# Interface swaps in an antibody Fv designed against a Hymenobacter transposase domain

The starting design was an antibody Fv modelled against a transposase IS110-like N-terminal domain-containing protein from an unclassified Hymenobacter. Every statement about binding comes from a prediction, with structures and outcomes alike computed rather than measured.

Target sequence: MRAASPLTPLKYVVGIDIAKDTFVACFGHIDTSQHLSFGKETTFANTLAGFTALLVWTAKQQVVAAPQWFVVEATGVYYEELAYFLADNAQALSVLLPNKVKHFA

Starting design: VH: EVKLVESGGGLVAPGGSLKLSCAASGFTFSDHAMSWVRQTPEKRLEWVAYIQPVGSEIYYPDTVKGRFTISRDNAKNTLYLQMSSLKSEDTAIYYCIRTYRGIAYWGQGTTLTVSS VL: DVLMTQTPLSLPVSLGDQASISCRSSQTVFELLGSYPLEWYLQKPGQSPKLLIYRASNRESGVPDRFSGSGSGTDFTLKISRVEAEDLGVYYCFQSRLGRITFGGGTKLEIK

Here is the predicted structure of the unmutated complex.
Amino acid sequence: MRAASPLTPLKYVVGIDIAKDTFVACFGHIDTSQHLSFGKETTFANTLAGFTALLVWTAKQQVVAAPQWFVVEATGVYYEELAYFLADNAQALSVLLPNKVKHFA
Amino acid sequence: EVKLVESGGGLVAPGGSLKLSCAASGFTFSDHAMSWVRQTPEKRLEWVAYIQPVGSEIYYPDTVKGRFTISRDNAKNTLYLQMSSLKSEDTAIYYCIRTYRGIAYWGQGTTLTVSS
Amino acid sequence: DVLMTQTPLSLPVSLGDQASISCRSSQTVFELLGSYPLEWYLQKPGQSPKLLIYRASNRESGVPDRFSGSGSGTDFTLKISRVEAEDLGVYYCFQSRLGRITFGGGTKLEIK
């Protein structure tokens, strides 16, 4: 009988929907079966303290240690401070155009 | 005003140990990644350690891995570098670094001399 | 691992000359928010390095306009249009990526 590990994450994906004063983060993963699943969602302040809280929150979401990748929608300039913070904190980041986010959702 | 003040440097014999400190003020220390960088007597600059704001991610180059330990106390706004098994090649000025928006802020430096 | 190669290692000049310093990265320096995260520093004797240029081409506050940075990808240049005595010292390029910091080997700008 082959062993299956469909719940073992290969990588984590953190989706960010950012606004002027807050952002929503959605934590997801891609498993060994190549399935993308999203789970918990939390709102954070669009501030340095909120960005720190985001990092703490993502660390708590990891069931097993695996690489994580942030994805943020480019809505005006509101994502720029988060982008700098993630870069300063050694986090991988992709910035998406708004209409591409619709096509992927 | 951002201030980073290193201390704890001195003269140590090969194989010895020393702990450096960096007192931070003028910013919310607990929200910033911090690094140690050293400058050798030959004026080469070398990165030696990195730590995230909450201490969960820590990186070292191979040259110091296993001998140096970076840590932080966010309640005291202090960054540390514990150094052990010191070699003559570790002789340098050690700088505490805060990176913010991709820009490095440097402390004044503290000097470690490893000599018999 | 990224290697930053800086040339020349020594750059003798007369006051008023133009000076040009090159920094080459072994790997592409990727843009962040439309800018290359590469910095230039000047270190004078007895001092810590001081920021001159950030994001490849932006002068730090208080830096004279005779300093300019340029470049993209793997190749970056610092130029000084008219060297003054206060410009003497060692120049370093600097890259930070994924928690790792890499420096060029330095260029000593000196009179002759």
């Amino acid at each position: 009988m082959r062993a299956a590990s469909p719940l073992t994450p290969l990588k984590y994906v953190v989706g960010i929907d950012i606004a002027k004063d807050t952002f929503v983060a959605c934590f997801g993963h891609i498993d060994t079966s190549q399935h993308l699943s999203f789970g918990k969602e939390t709102t954070f302040a669009n501030t340095l303290a909120g960005f720190t809280a985001l990092l703490v929150w993502t660390a708590k979401q990891q069931v097993v240690a695996a690489p994580q990748w942030f994805v943020v929608e480019a809505t005006g300039v509101y994502y720029e401070e988060l982008a700098y913070f993630l870069a300063d904190n050694a986090q991988a980041l992709s910035v998406l155009l708004p209409n591409k986010v619709k096509h992927f959702a | 005003e951002v201030k980073l003040v290193e201390s704890g440097g001195g003269l140590v014999a090969p194989g010895g140990s020393l702990k450096l400190s960096c007192a931070a003020s003028g910013f919310t220390f607990s929200d910033h990644a911090m690094s140690w960088v050293r400058q050798t007597p030959e004026k080469r600059l070398e990165w030696v350690a990195y730590i995230q704001p909450v201490g969960s991610e820590i990186y070292y180059p191979d040259t110091v891995k296993g001998r140096f330990t970076i840590s932080r106390d966010n309640a005291k706004n202090t960054l540390y570098l514990q150094m052990s098994s010191l070699k003559s090649e570790d002789t340098a000025i050690y700088y505490c670094i805060r990176t913010y928006r991709g820009i490095a802020y440097w402390g004044q430096g503290t000097t470690l001399t490893v000599s018999s | 691992d990224v290697l930053m190669t800086q040339t020349p290692l020594s750059l003798p000049v007369s006051l008023g000359d133009q000076a040009s310093i090159s920094c080459r990265s072994s790997q592409t320096v990727f843009e962040l928010l439309g800018s290359y995260p590469l910095e230039w520093y000047l270190q004078k004797p007895g001092q810590s390095p001081k920021l001159l240029i950030y994001r490849a081409s932006n002068r730090e506050s208080g830096v004279p306009d005779r300093f300019s940075g340029s470049g993209s990808g793997t190749d970056f240049t610092l130029k000084i249009s008219r060297v003054e005595a206060e410009d003497l010292g060692v120049y370093y390029c600097f890259q930070s990526r994924l928690g790792r910091i890499t420096f060029g080997g330095g260029t000593k700008l000196e009179i002759k």

Binder residues are marked HC (heavy chain) or LC (light chain), and unmarked residues belong to the target. Numbering is sequential along each chain.

The Fv sat across two helical stretches and a loop. On the first stretch, HC Asp31 lay against Leu48 and hydrogen-bonded to Thr52, while HC Val54 met Val56. On the second, LC Leu32, LC Leu33, LC Arg55 and HC Arg101 surrounded Tyr84, and HC Arg101 formed a salt bridge with Glu81. The backbones of HC Arg101 and HC Gly102 hydrogen-bonded to Asp88, while HC Tyr50 and HC Gln52 bonded to the backbones of Asp88 and Asn89, respectively. HC Pro53 rested on Asn89, and LC Leu98 on Ala90 in the loop.

Each trial applied script-chosen swaps to the best design so far, called the parent, and was compared with it.

## Tyr84 and the Ala90 loop

Introduced into the parent in trial 1, LC R55V produced a large loss in predicted binding. The CDR-L2 arginine had lain against Tyr84, and with valine the Fv could not be placed reliably. A short, branched side chain probably lacked the reach and polarity that this tyrosine favored.

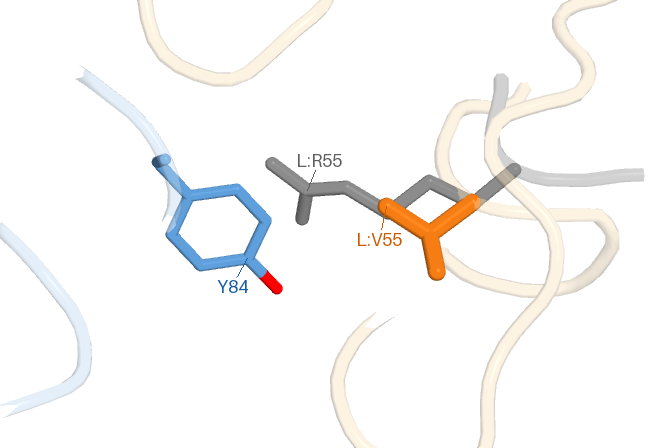
LC R55V beside Tyr84, with the old side chain in gray, the new one in orange and target residues in blue. The close-ups each come from a single predicted structure, whose polar contacts are dashed; only those that persist from model to model count as bonds in the text.

In trial 2, the model output for HC Y59N/LC G99L was impaired binding. Both positions had grazed Ala90. The new CDR-L3 leucine settled against it, while the CDR-H2 asparagine kept no stable contact. Added packing on the loop was thus not enough, although either swap could have caused the loss.

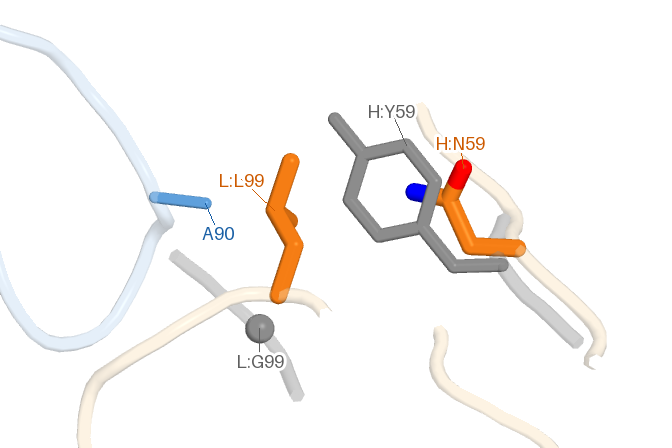
LC G99L and HC Y59N around Ala90.

With LC R55F/L98M included, the trial 3 design was predicted to fall far below the parent. The original residues had contacted Tyr84 and Ala90, respectively, and no dependable binding geometry emerged for their replacements. The result echoed trial 1, but the methionine may have contributed.

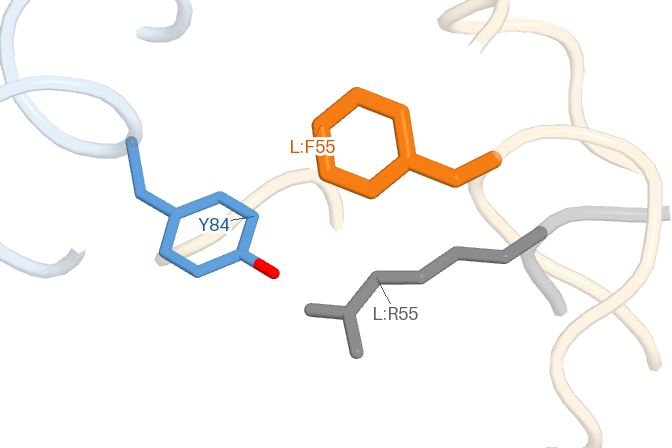
LC R55F next to Tyr84.

Trial 4, HC S30A/LC R55Q, was worth a look because it left predicted binding about the same. HC position 30, in CDR-H1, brushed Thr52 before and after. The glutamine replaced the arginine's packing with a hydrogen bond to Tyr84, suggesting that a long polar side chain could serve without a positive charge. Neither swap was kept.

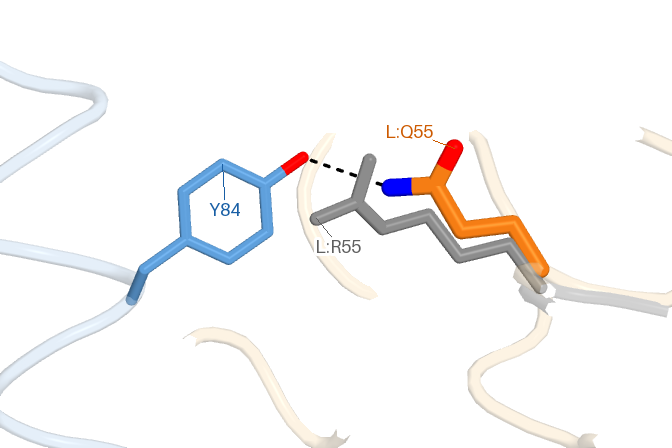
LC R55Q alongside Tyr84.

## The two helical faces

Introduced in trial 5, HC Y59S/LC L33K produced a loss in computed binding. The CDR-L1 leucine had nestled among Tyr79, Glu80, Ala83 and Tyr84, whereas lysine engaged only Glu80, through packing and a salt bridge. The serine also gave up a faint contact with Ala90. A charge pair seemed a poor exchange for broad nonpolar coverage, though the swaps were not separated.

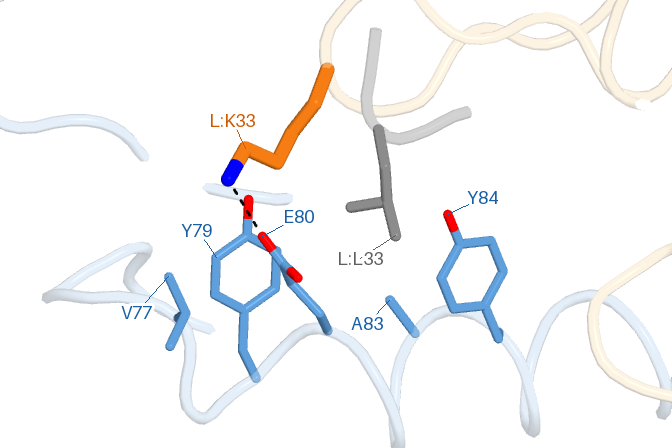
LC L33K among Tyr79, Glu80, Ala83 and Tyr84.

For HC H32Y/Y59P, in trial 6, the model returned severely impaired binding. The original residues had only skimmed Leu48 and Ala90, and the variant could not be positioned with confidence. Such light contacts did not explain so large a loss, although proline may have distorted the CDR-H2 backbone.

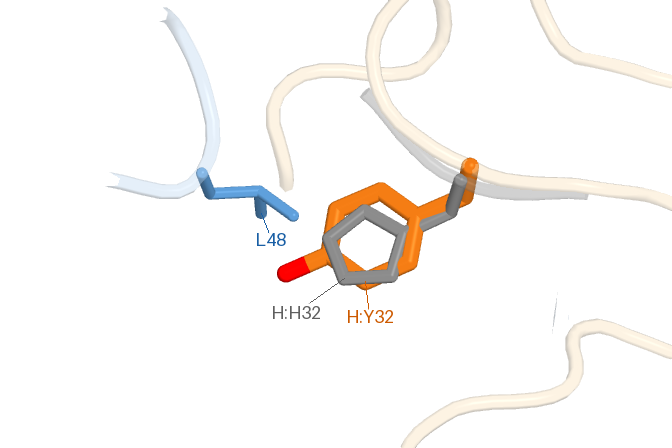
HC H32Y near Leu48.

Carrying LC L33Y/L98F, the trial 7 design was expected to underperform the parent. The tyrosine retained Ala83 and Tyr84 but lost Tyr79 and Glu80. The phenylalanine still met Ala90, and HC Thr99 gained packing against Asp88. A rigid ring may have fitted the helical surface less well than leucine, but its effect was not isolated.

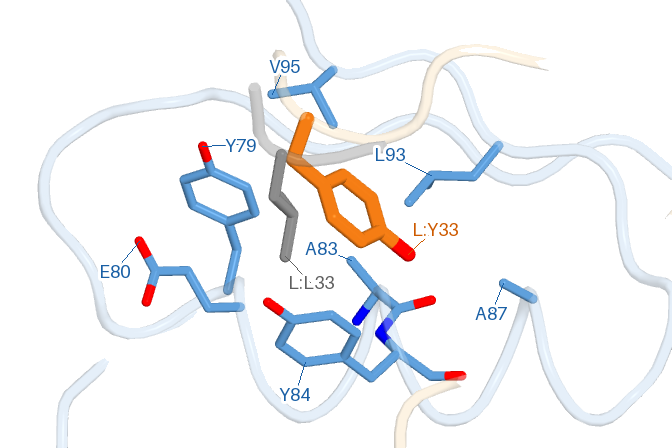
LC L33Y with Tyr79, Glu80, Ala83, Tyr84 and neighboring target residues.

Trial 8, HC Y59I/LC R55L, was notable for sharply reducing predicted binding. The isoleucine grazed Ala90 much as tyrosine had, while the leucine kept only a marginal contact with Tyr84. Alongside the valine and phenylalanine variants, this suggested that hydrophobic residues did not suit LC position 55.

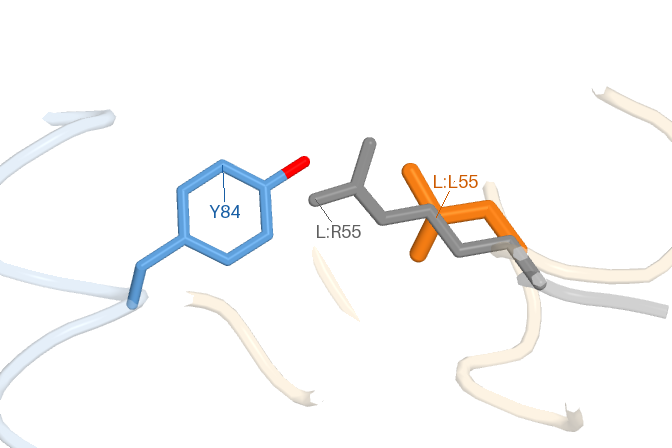
LC R55L beside Tyr84.

## Asp88 and its helix

Introduced in trial 9, HC S56N/T99I produced a gain in predicted binding, and the design became the parent. In CDR-H3, isoleucine pressed against Asp88, which threonine had scarcely reached. The CDR-H2 asparagine made a light new contact with Leu55, and HC Tyr59 now packed against Ala90. A closer fit around the helix end plausibly helped, though neither swap could be credited alone.

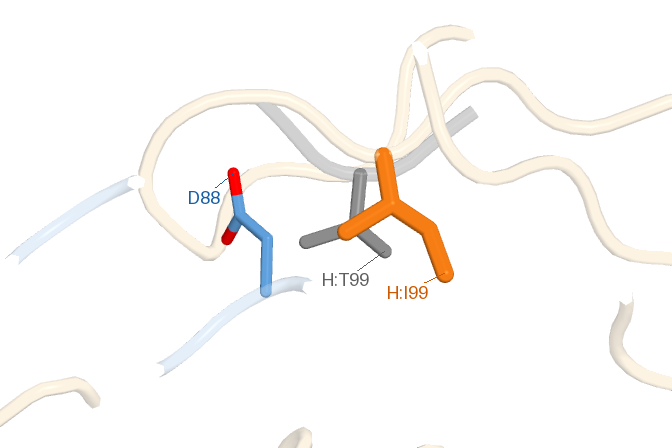
HC T99I next to Asp88.

The model output for HC G102S, in trial 10, was essentially unaltered binding, and glycine was retained. This CDR-H3 position hydrogen-bonded to Asp88 through its backbone in both designs, which probably explained why a small side chain made little difference.

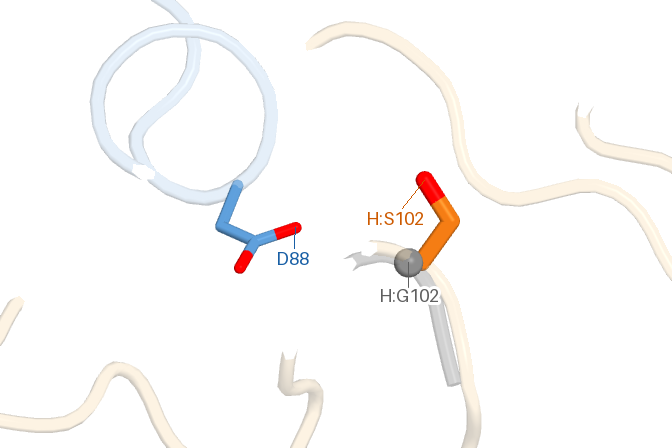
HC G102S alongside Asp88.

With LC L33N included, the trial 11 design was predicted to bind less well than the parent. Asparagine hydrogen-bonded to Tyr79 and stayed against Glu80 but lost Ala83 and Tyr84. This lone swap supported the inference from trials 5 and 7 that leucine's coverage of the whole patch mattered.

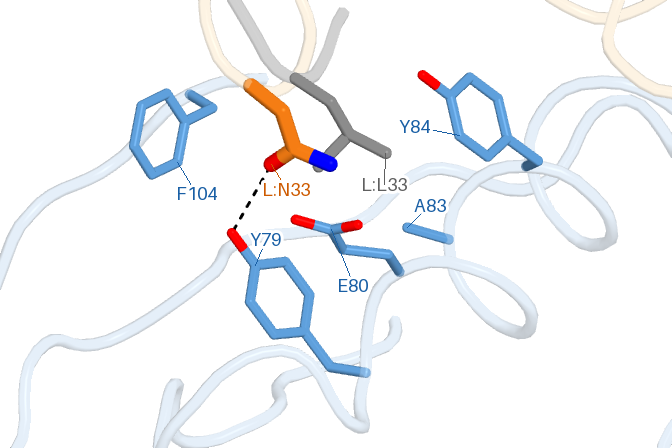
LC L33N with Tyr79, Glu80, Ala83, Tyr84 and Phe104.

## The Leu48 helix and Asn89

Trial 12, HC D31Y/LC S35K, merited a look because it improved predicted binding, and both swaps were carried forward. The CDR-H1 tyrosine gave up the aspartate's hydrogen bond to Thr52 and lay across Leu48, Ala49 and Thr52. This largely nonpolar patch probably preferred an uncharged partner. LC position 35 had no stable target contact before or after, but an indirect contribution could not be excluded.

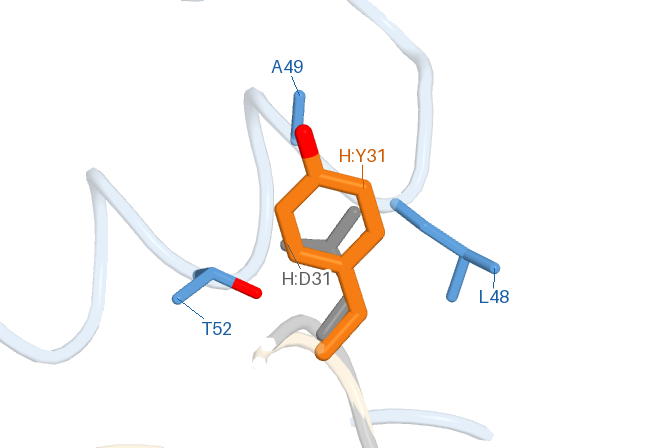
HC D31Y against Leu48, Ala49 and Thr52.

Introduced alone in trial 13, HC P53A produced a gain in modelled binding and gave the next parent. Proline had rested on Asn89, whereas alanine formed a backbone hydrogen bond to it. HC Tyr50 added packing against Ala90 and a hydrogen bond to that residue's backbone, and HC Gln52 reached Leu55. Proline lacks an amide hydrogen, so replacing it probably supplied a donor and let CDR-H2 settle closer.

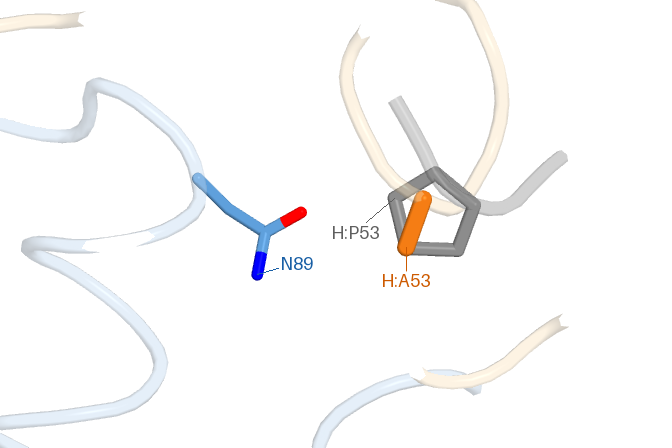
HC P53A beside Asn89.

For HC Y31V, in trial 14, the model returned about the same binding, and tyrosine stayed. Valine held Leu48 and Thr52 but not Ala49. Meanwhile HC Val54 gained contact with Thr52, and HC Tyr100 lost its packing against Leu48. The site appeared to need nonpolar surface more than an aromatic ring.

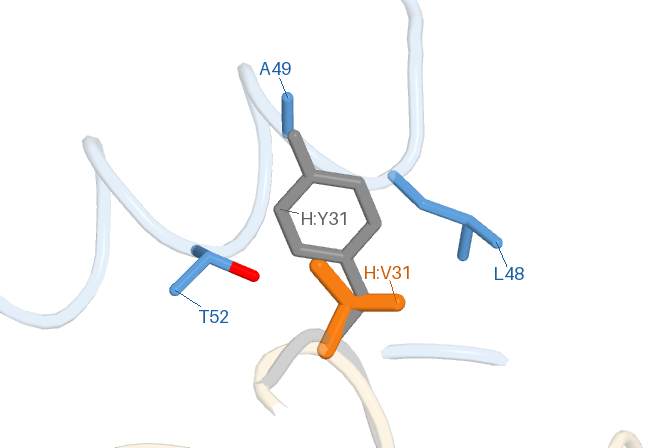
HC Y31V with Leu48, Ala49 and Thr52.

Carrying HC E57K, the trial 15 design was predicted to track the parent closely and was not adopted. The CDR-H2 glutamate had brushed Asn89 and Gln91, and lysine brushed these and Ala90. Charge apparently mattered little at this edge of the interface.

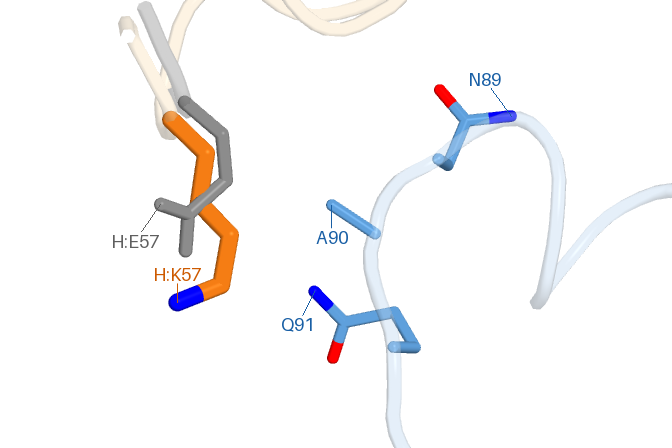
HC E57K near Asn89, Ala90 and Gln91.

Trial 16, HC H32D/V54Y, was of interest because it greatly weakened predicted binding. Valine had contacted Leu55 and Val56, whereas tyrosine shifted to Val56 and Ala59. The aspartate lost the histidine's slight contact with Leu48, and HC Tyr100 also came away from that residue. Either the added bulk or the new charge could have disturbed the fit along this helix.

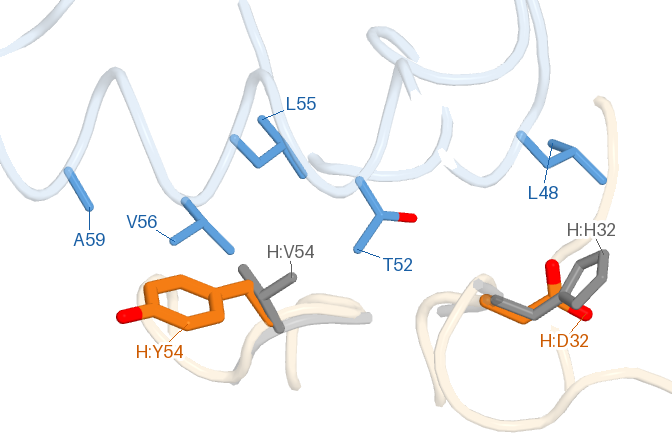
HC V54Y and HC H32D along Leu48, Thr52, Leu55, Val56 and Ala59.

Introduced in trial 17, HC A33R/N56M produced a large loss in computed binding. The CDR-H1 alanine had lightly touched Asp88 and Asn89. Arginine hydrogen-bonded to the Asp88 backbone, but HC Tyr50 lost its bonds to the Asp88 and Ala90 backbones and its packing against Ala90. Methionine dropped faint contacts with Leu55 and Ala59, while HC Val54 gained Thr52. The bulky arginine may have displaced HC Tyr50, though it was not tested alone.

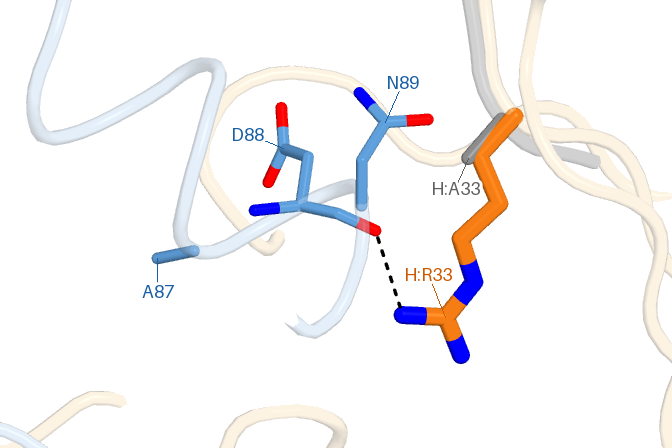
HC A33R beside Ala87, Asp88 and Asn89.

## The interface as a whole

The best design came from trial 13 and carried HC D31Y/P53A/S56N/T99I with LC S35K. It was predicted to bind far better than the starting design, and its interface was modelled with confidence.

Final design: VH: EVKLVESGGGLVAPGGSLKLSCAASGFTFSYHAMSWVRQTPEKRLEWVAYIQAVGNEIYYPDTVKGRFTISRDNAKNTLYLQMSSLKSEDTAIYYCIRIYRGIAYWGQGTTLTVSS VL: DVLMTQTPLSLPVSLGDQASISCRSSQTVFELLGKYPLEWYLQKPGQSPKLLIYRASNRESGVPDRFSGSGSGTDFTLKISRVEAEDLGVYYCFQSRLGRITFGGGTKLEIK

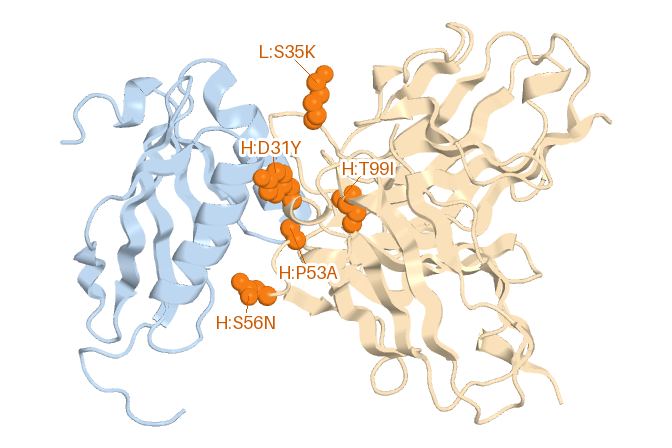
The final complex, with the target in pale blue, the binder in pale orange and side chains that differ from the start as orange spheres.

Around Tyr84, the predictions favored leucine at LC position 33 and a long polar residue, arginine or glutamine, at LC position 55. LC Leu32 and HC Arg101, with its salt bridge to Glu81, completed this patch but were never varied. From Asp88 to Ala90, they favored hydrogen bonds involving backbone atoms, made by HC Tyr50, HC Gln52, HC Ala53, HC Arg101 and HC Gly102, with HC Ile99 and LC Leu98 packed alongside. On the Leu48 helix, they favored tyrosine or valine at HC position 31, with valine retained at HC position 54.

The predictions argued against hydrophobic residues at LC position 55, proline at HC position 53, and replacements that covered less of the helix than LC Leu33. On the weaker evidence of paired swaps, they also discouraged bulk at HC positions 33 and 54 and replacement of HC His32 or HC Tyr59. A new hydrogen bond or salt bridge did not improve predicted binding when broad packing or several existing bonds were lost with it.